Biochemist: The surface our binder covers on the target, a DUF1844 domain-containing protein from a Planctomycetota bacterium, spans helices and a proline-containing loop.

The target sequence is: MAASDPGMPDPADAQPRTMTFLTFLRGLANEALIQFGSIPHPLTGERSVNLPYAAATVEILGILLDKSEGRRTPEEDEYLRTVVKSLGERLAKARAESAGTP

The starting minibinder, 86 residues long, is: MTEKQIEEIKELRKDYIQEFNVLSDLADGYSEDLYEVSLSKDEDISEEEKEKLKKYYKDNIDALLDLREEAKKKYERKVKEVLAMN

This is the structural model for those sequences.
Amino acid sequence: MAASDPGMPDPADAQPRTMTFLTFLRGLANEALIQFGSIPHPLTGERSVNLPYAAATVEILGILLDKSEGRRTPEEDEYLRTVVKSLGERLAKARAESAGTP
Amino acid sequence: MTEKQIEEIKELRKDYIQEFNVLSDLADGYSEDLYEVSLSKDEDISEEEKEKLKKYYKDNIDALLDLREEAKKKYERKVKEVLAMN
């Protein structure tokens, strides 16, 4: 048997990152955290809260959870369920604090 | 501890670990960005702009580590609440 020499996947080859479902989810999670004011904004370096945008991003994640049912790898499934749950809890807390803020 | 309390705490720990792993993944992405900008010789980026990018990445990493600590404290609080039920 000829060894399946993989043709040399050379790790030194600098290629642009390929968009995967997981990298897409990563981006949405980052966007939500920026919109919650939990991490700094890339253009200003400052934190600010935009609850309507955060809510929209959480809604998008929930839509993805529903529409991708049965088509996720185990890693994608765990990541998506985790971010929907944790960011949904953050949204609920932020709404409660906004509504009840003295 | 009752059998119900044990199962609730196991679920809380699972939730915490999963959140911790997501936050670590996001922080790792910023750490890679910081490493790349630190090695950059891009002539189009002034030293001032380079330092602003480094600060931005460091601030994101620090914020994500703070969110990990927040998740830990949330987990600890929920465990105490479970144990306080009679």
């Amino acid at each position: 048997m000829a060894a399946s020499d993989p043709g040399m996947p050379d790790p030194a080859d600098a290629q642009p990152r390929t968009m995967t479902f997981l990298t897409f989810l990563r981006g949405l999670a980052n966007e939500a955290l920026i919109q919650f004011g939990s991490i700094p904004h890339p253009l200003t370096g400052e934190r600010s809260v935009n609850l309507p945008y955060a809510a929209a991003t959480v809604e998008i994640l929930g839509i993805l959870l529903d529409k991708s049912e049965g088509r996720r790898t185990p890693e994608e499934d765990e990541y998506l369920r985790t971010v929907v749950k944790s960011l949904g809890e953050r949204l609920a807390k932020a709404r409660a604090e906004s509504a009840g803020t003295p | 501890m009752t059998e119900k309390q044990i199962e609730e705490i196991k679920e809380l720990r699972k939730d915490y670990i999963q959140e911790f792993n997501v936050l670590s993944d996001l922080a790792d992405g910023y750490s890679e960005d910081l490493y790349e900008v630190s090695l950059s010789k891009d002539e189009d980026i002034s030293e001032e702009e380079k330092e602003k990018l480094k600060k931005y990445y460091k601030d994101n990493i620090d914020a994500l580590l703070d969110l990990r600590e927040e998740a830990k404290k949330k987990y600890e609080r929920k465990v105490k609440e479970v144990l306080a039920m009679n």

Structural biologist: Every structure and outcome here is computed, not measured. We compare each design with the template, the best so far.

Biochemist: If you try E70->H in the binder's second helix, what do you anticipate for binding?

Structural biologist: A large predicted decline. Binder E70 forms a salt bridge with target R90. Histidine cannot supply that negative charge, and no reliable pose emerges.

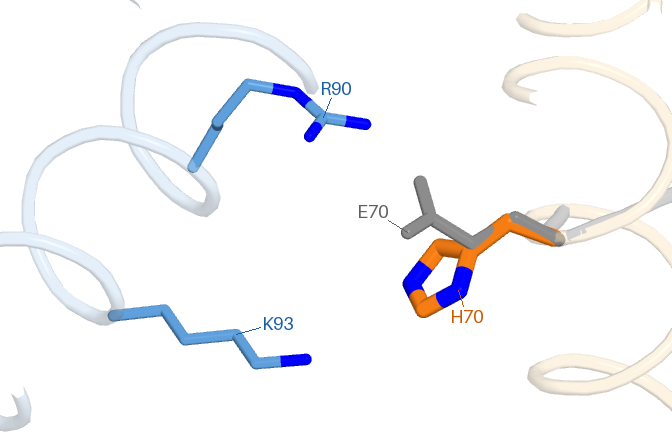
E70->H overlaid on the template's pose near target R90 and K93, with the old side chain gray, the new orange and target residues blue. Each close-up shows one of several predicted models, with close polar atoms joined by dashes; the text follows the consensus of the predictions, so the two can differ.

Biochemist: Is D25->H, in the first helix, beneficial, detrimental or neutral?

Structural biologist: Strongly detrimental, by prediction. Binder D25 nestles against target R26 and Y79, pairing with the arginine's charge and hydrogen-bonding to the tyrosine. With histidine, placement becomes uncertain, probably for want of the carboxylate.

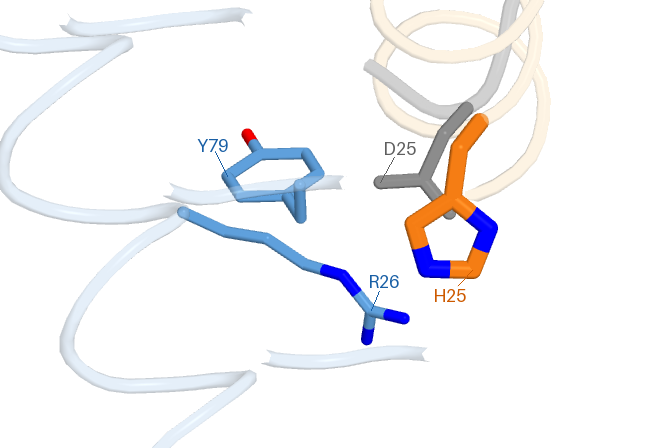
D25->H beside target R26 and Y79.

Biochemist: Does E70->M make the binder less sticky?

Structural biologist: Yes, far less in the model. Methionine has glutamate's reach but no charge for target R90, and the binder finds no convincing position.

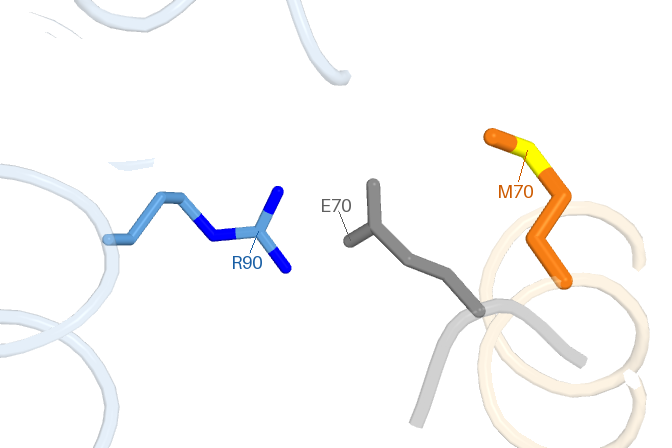
E70->M beside target R90.

Biochemist: Does E70->I do anything to binding?

Structural biologist: Yes, it greatly weakens predicted binding, again leaving the pose unresolved. These different replacements all remove the acid facing target R90, suggesting that charge is what matters.

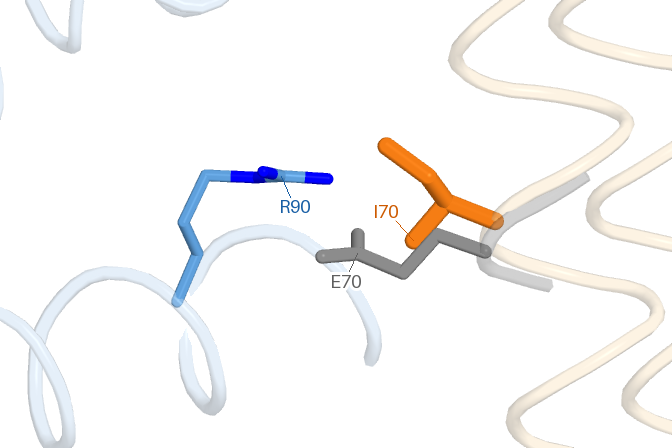
E70->I beside target R90.

Biochemist: Is Q18->G worse than the template?

Structural biologist: No, it's predicted to be better, and becomes the template. In the first helix, glutamine leans on target E78 and T82, which glycine only grazes. Binder D15 now packs against target K85, and binder K78 gains a salt bridge to target E89. Losing the side chain may let the helices settle closer.

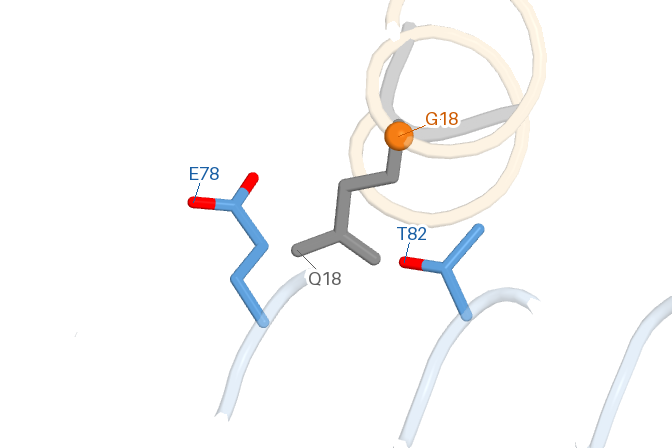
Q18->G beside target E78 and T82.

Biochemist: How does N60->Y rank against this template?

Structural biologist: Below it in predicted binding. Binder N60, in the second helix, rests on target P40. Tyrosine instead reaches target N30, I39 and P42, hydrogen-bonding to N30. But binder Y56 shifts off target P40 toward L43, T44 and G45, and binder K78 loses its salt bridge. The ring may displace more than it adds.

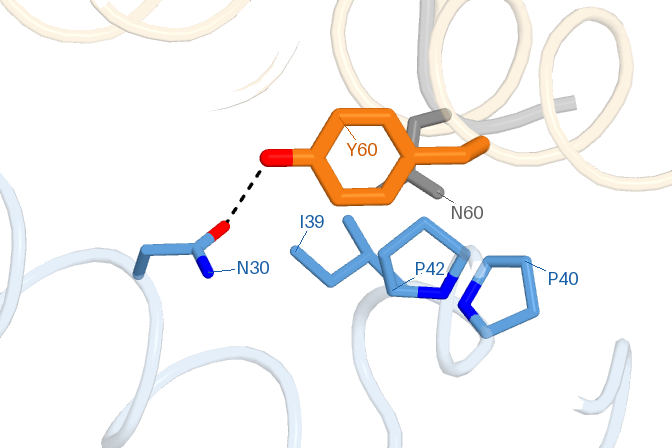
N60->Y among target N30, I39, P40 and P42.

Biochemist: What would you expect from K78->R?

Structural biologist: Essentially no predicted change, so lysine stays. Either positive side chain bridges from the binder's second helix to target E89.

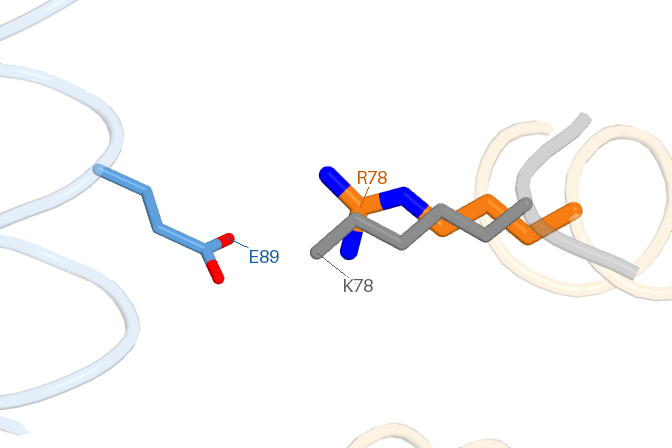
K78->R beside target E89.

Biochemist: Which label suits V22->I: beneficial, detrimental or neutral?

Structural biologist: Severely detrimental in the model. Isoleucine touches the same target residues from the first helix as valine: Y79, T82 and V83. However, binder D25 loses target Y79, and binder E19 trades packing on target S86 for a hydrogen bond. I suspect the site is too tight for the extra carbon.

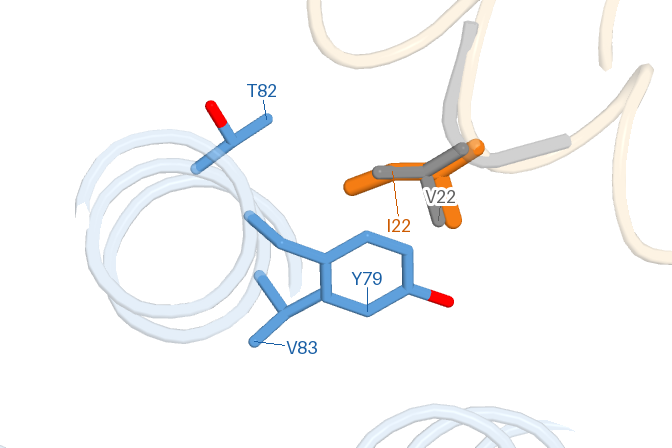
V22->I against target Y79, T82 and V83.

Biochemist: With F20->Y, is the binder less sticky?

Structural biologist: No, it's predicted to be equally sticky, and phenylalanine stays. Neither ring makes lasting contact with the target from this first-helix position.

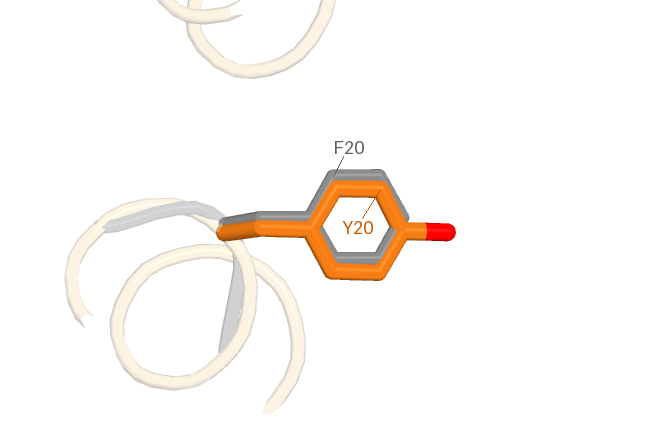
F20->Y, with no target residue near enough to draw.

Biochemist: Does L26->E affect binding at all?

Structural biologist: Yes, computed binding weakens sharply. Binder L26 lies against target R26, but glutamate forms no salt bridge there and merely brushes target N30. Neighboring binder D25 also loses its packing and its hydrogen bond to target Y79. The spot seems to need a nonpolar side chain.

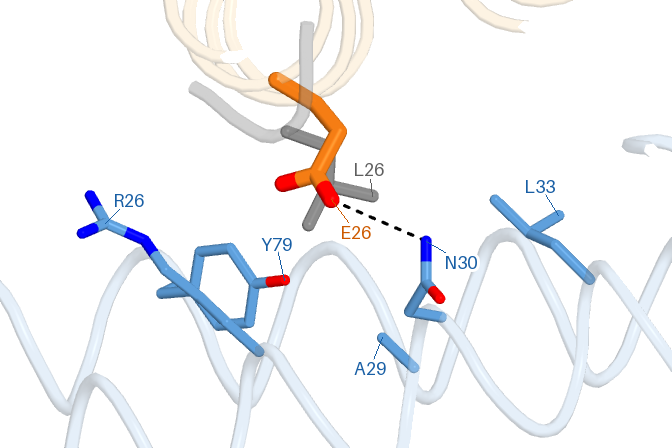
L26->E near target R26, A29, N30, L33 and Y79.

Biochemist: Is Y30->N a worse binder than the template?

Structural biologist: Yes, much worse by prediction. Binder Y30 packs against target N30 and hydrogen-bonds to it. Asparagine, probably too short, keeps no stable contact. Binder N60 also leaves target P40, and binder K78 loses target E89.

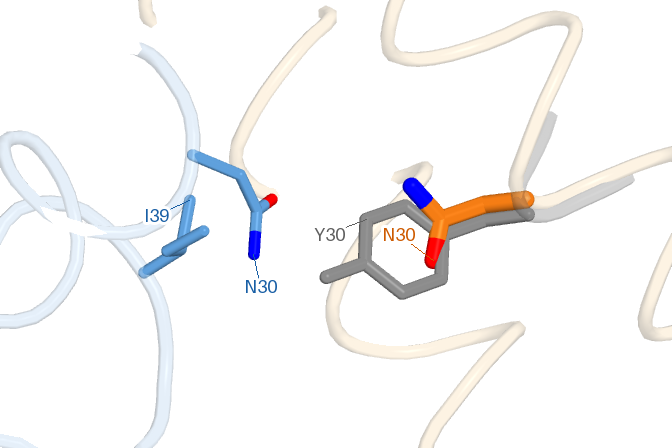
Y30->N near target N30 and I39.

Biochemist: Where does L26->Y rank?

Structural biologist: Far below the template in predicted binding, with no trustworthy pose. Where leucine fits against target R26, a rigid aromatic ring is plausibly too bulky.

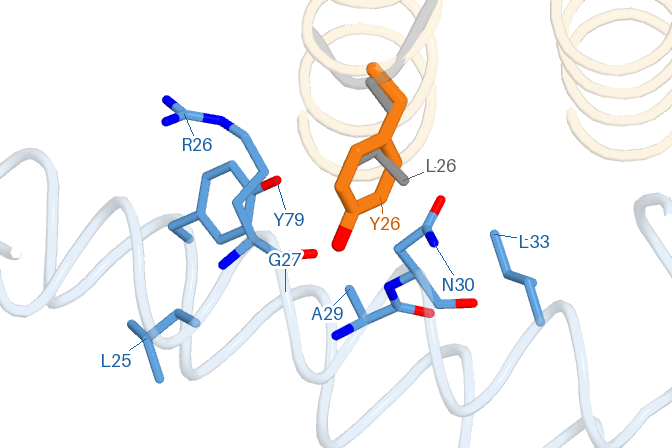
L26->Y overlaid on the template's pose near target L25, R26, G27, A29, N30, L33 and Y79.

Biochemist: What outcome do you anticipate for D25->W?

Structural biologist: A steep predicted decline. Tryptophan spreads over target L22, L25, R26 and Y79, but gives up aspartate's salt bridge and hydrogen bond. Binder D15 and E19 lose packing too. Despite new contacts elsewhere, a ring apparently cannot replace the acid, as with histidine.

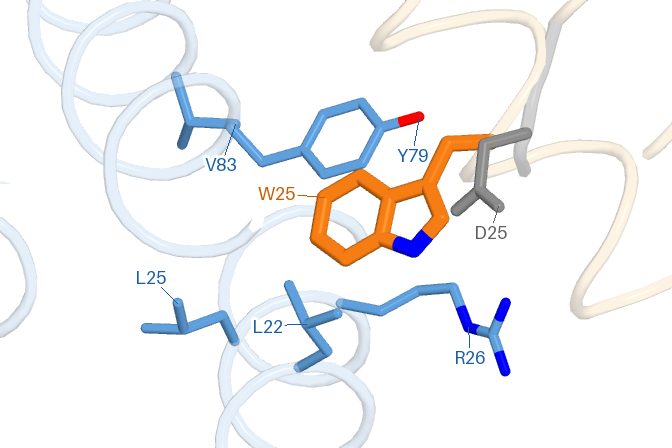
D25->W among target L22, L25, R26, Y79 and V83.

Biochemist: Would you label L26->I beneficial, detrimental or neutral?

Structural biologist: Neutral in the model, so leucine stays. Isoleucine packs against target A29 and N30 instead of R26. Unlike glutamate and tyrosine, it keeps leucine's size and greasy character, which may explain the tolerance.

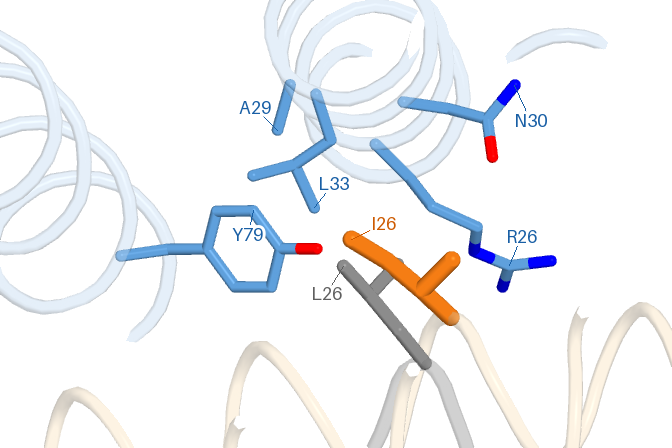
L26->I near target R26, A29, N30, L33 and Y79.

Biochemist: Does Y56->F reduce stickiness?

Structural biologist: No, predicted stickiness is about equal, and the template stands. From the binder's second helix, either ring covers target P40, H41 and P42, so the hydroxyl looks dispensable.

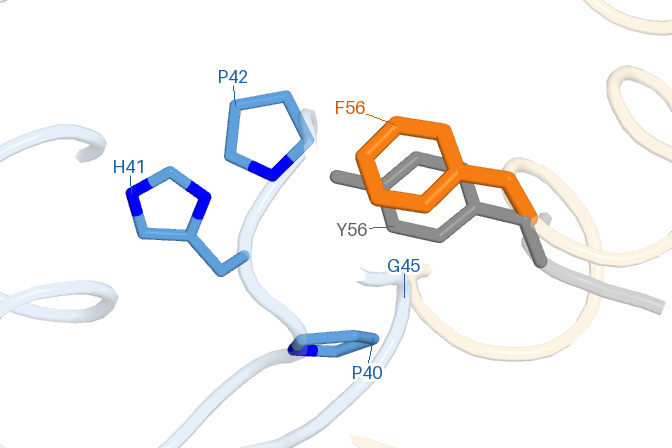
Y56->F near target P40, H41, P42 and G45.

Biochemist: Does Y56->N do anything to binding?

Structural biologist: Yes, it strengthens predicted binding, and joins Q18->G in the template. Asparagine gives up target P40 and H41, keeps P42, and hydrogen-bonds to the backbone of P42 and L43. Binder Y30 now also touches target P42, and binder L26 adds target A29 and N30. A small amide seems to suit the loop's exposed backbone better than either ring.

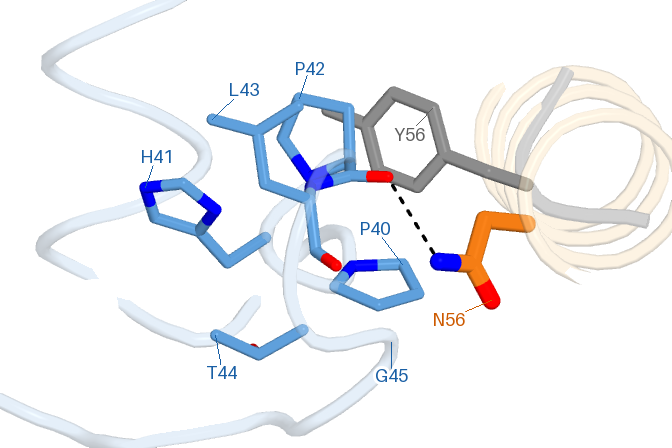
Y56->N beside the target loop from P40 to G45.

Biochemist: Is V22->A worse than that template?

Structural biologist: No, they're predicted to be comparable, and valine stays. Alanine retains target Y79 but loses T82 and V83. Binder D25 lets go of target Y79, as it does with isoleucine, so that loss alone is unlikely to explain isoleucine's penalty. Extra bulk seems costlier here than a gap.

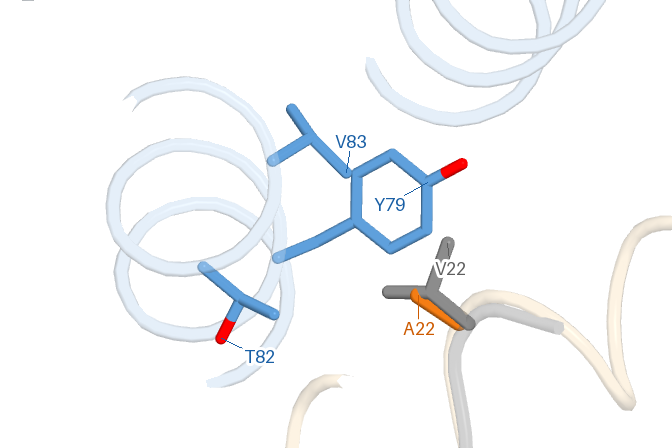
V22->A near target Y79, T82 and V83.

Biochemist: How should L67->Q be ranked?

Structural biologist: Level with the template by prediction, so it isn't carried forward. Binder L67, in the second helix, contacts target L33 and S38. Glutamine loses L33 but hydrogen-bonds to target R90, which also gains a salt bridge from binder E19. The polar gains may offset the lost packing.

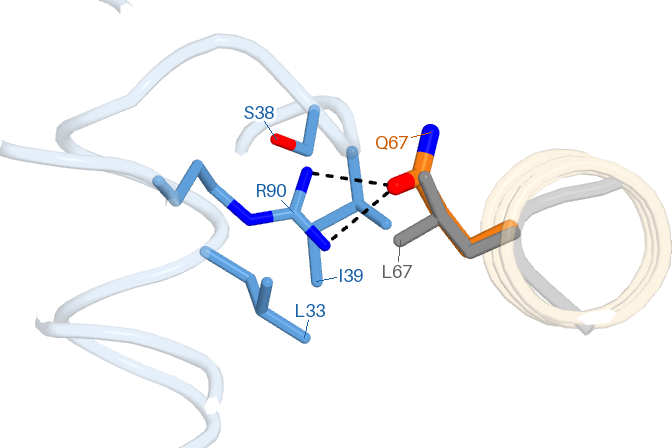
L67->Q near target L33, S38, I39 and R90.

Biochemist: Which design comes out best overall?

Structural biologist: Q18->G/Y56->N, which ranks far above the start in predicted binding and has a confidently modelled interface.

Its sequence is: MTEKQIEEIKELRKDYIGEFNVLSDLADGYSEDLYEVSLSKDEDISEEEKEKLKKNYKDNIDALLDLREEAKKKYERKVKEVLAMN

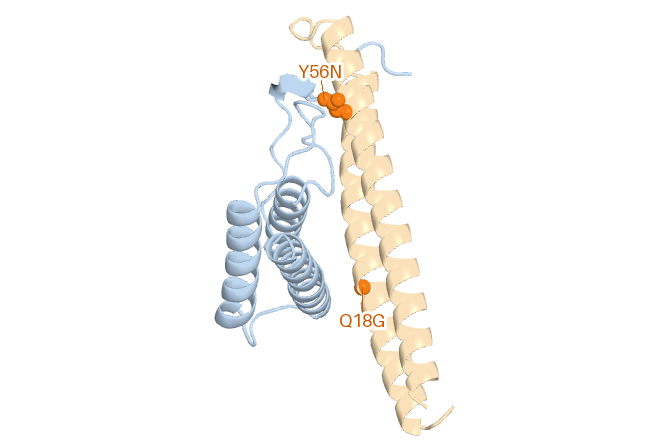
The final complex, with the target pale blue, the binder pale orange and the changed positions as orange spheres.

Biochemist: So what does this target want from a binder?

Structural biologist: The predictions favor acids at binder positions 25 and 70, facing target R26 and R90, and a tyrosine at 30 reaching target N30. They favor a medium aliphatic side chain at 26, valine or alanine at 22, and glycine over glutamine at 18. Against the target loop, they prefer asparagine to an aromatic ring at both 56 and 60.

Binder 78 takes lysine or arginine opposite target E89, and 67 takes leucine or glutamine. Binder D15 and K74 add salt bridges, while A63 and L64 cover target I39, though these positions are untested. The things to avoid are removing the acid at 25 or 70, shortening 30, enlarging 22, and putting an acid or an aromatic ring at 26.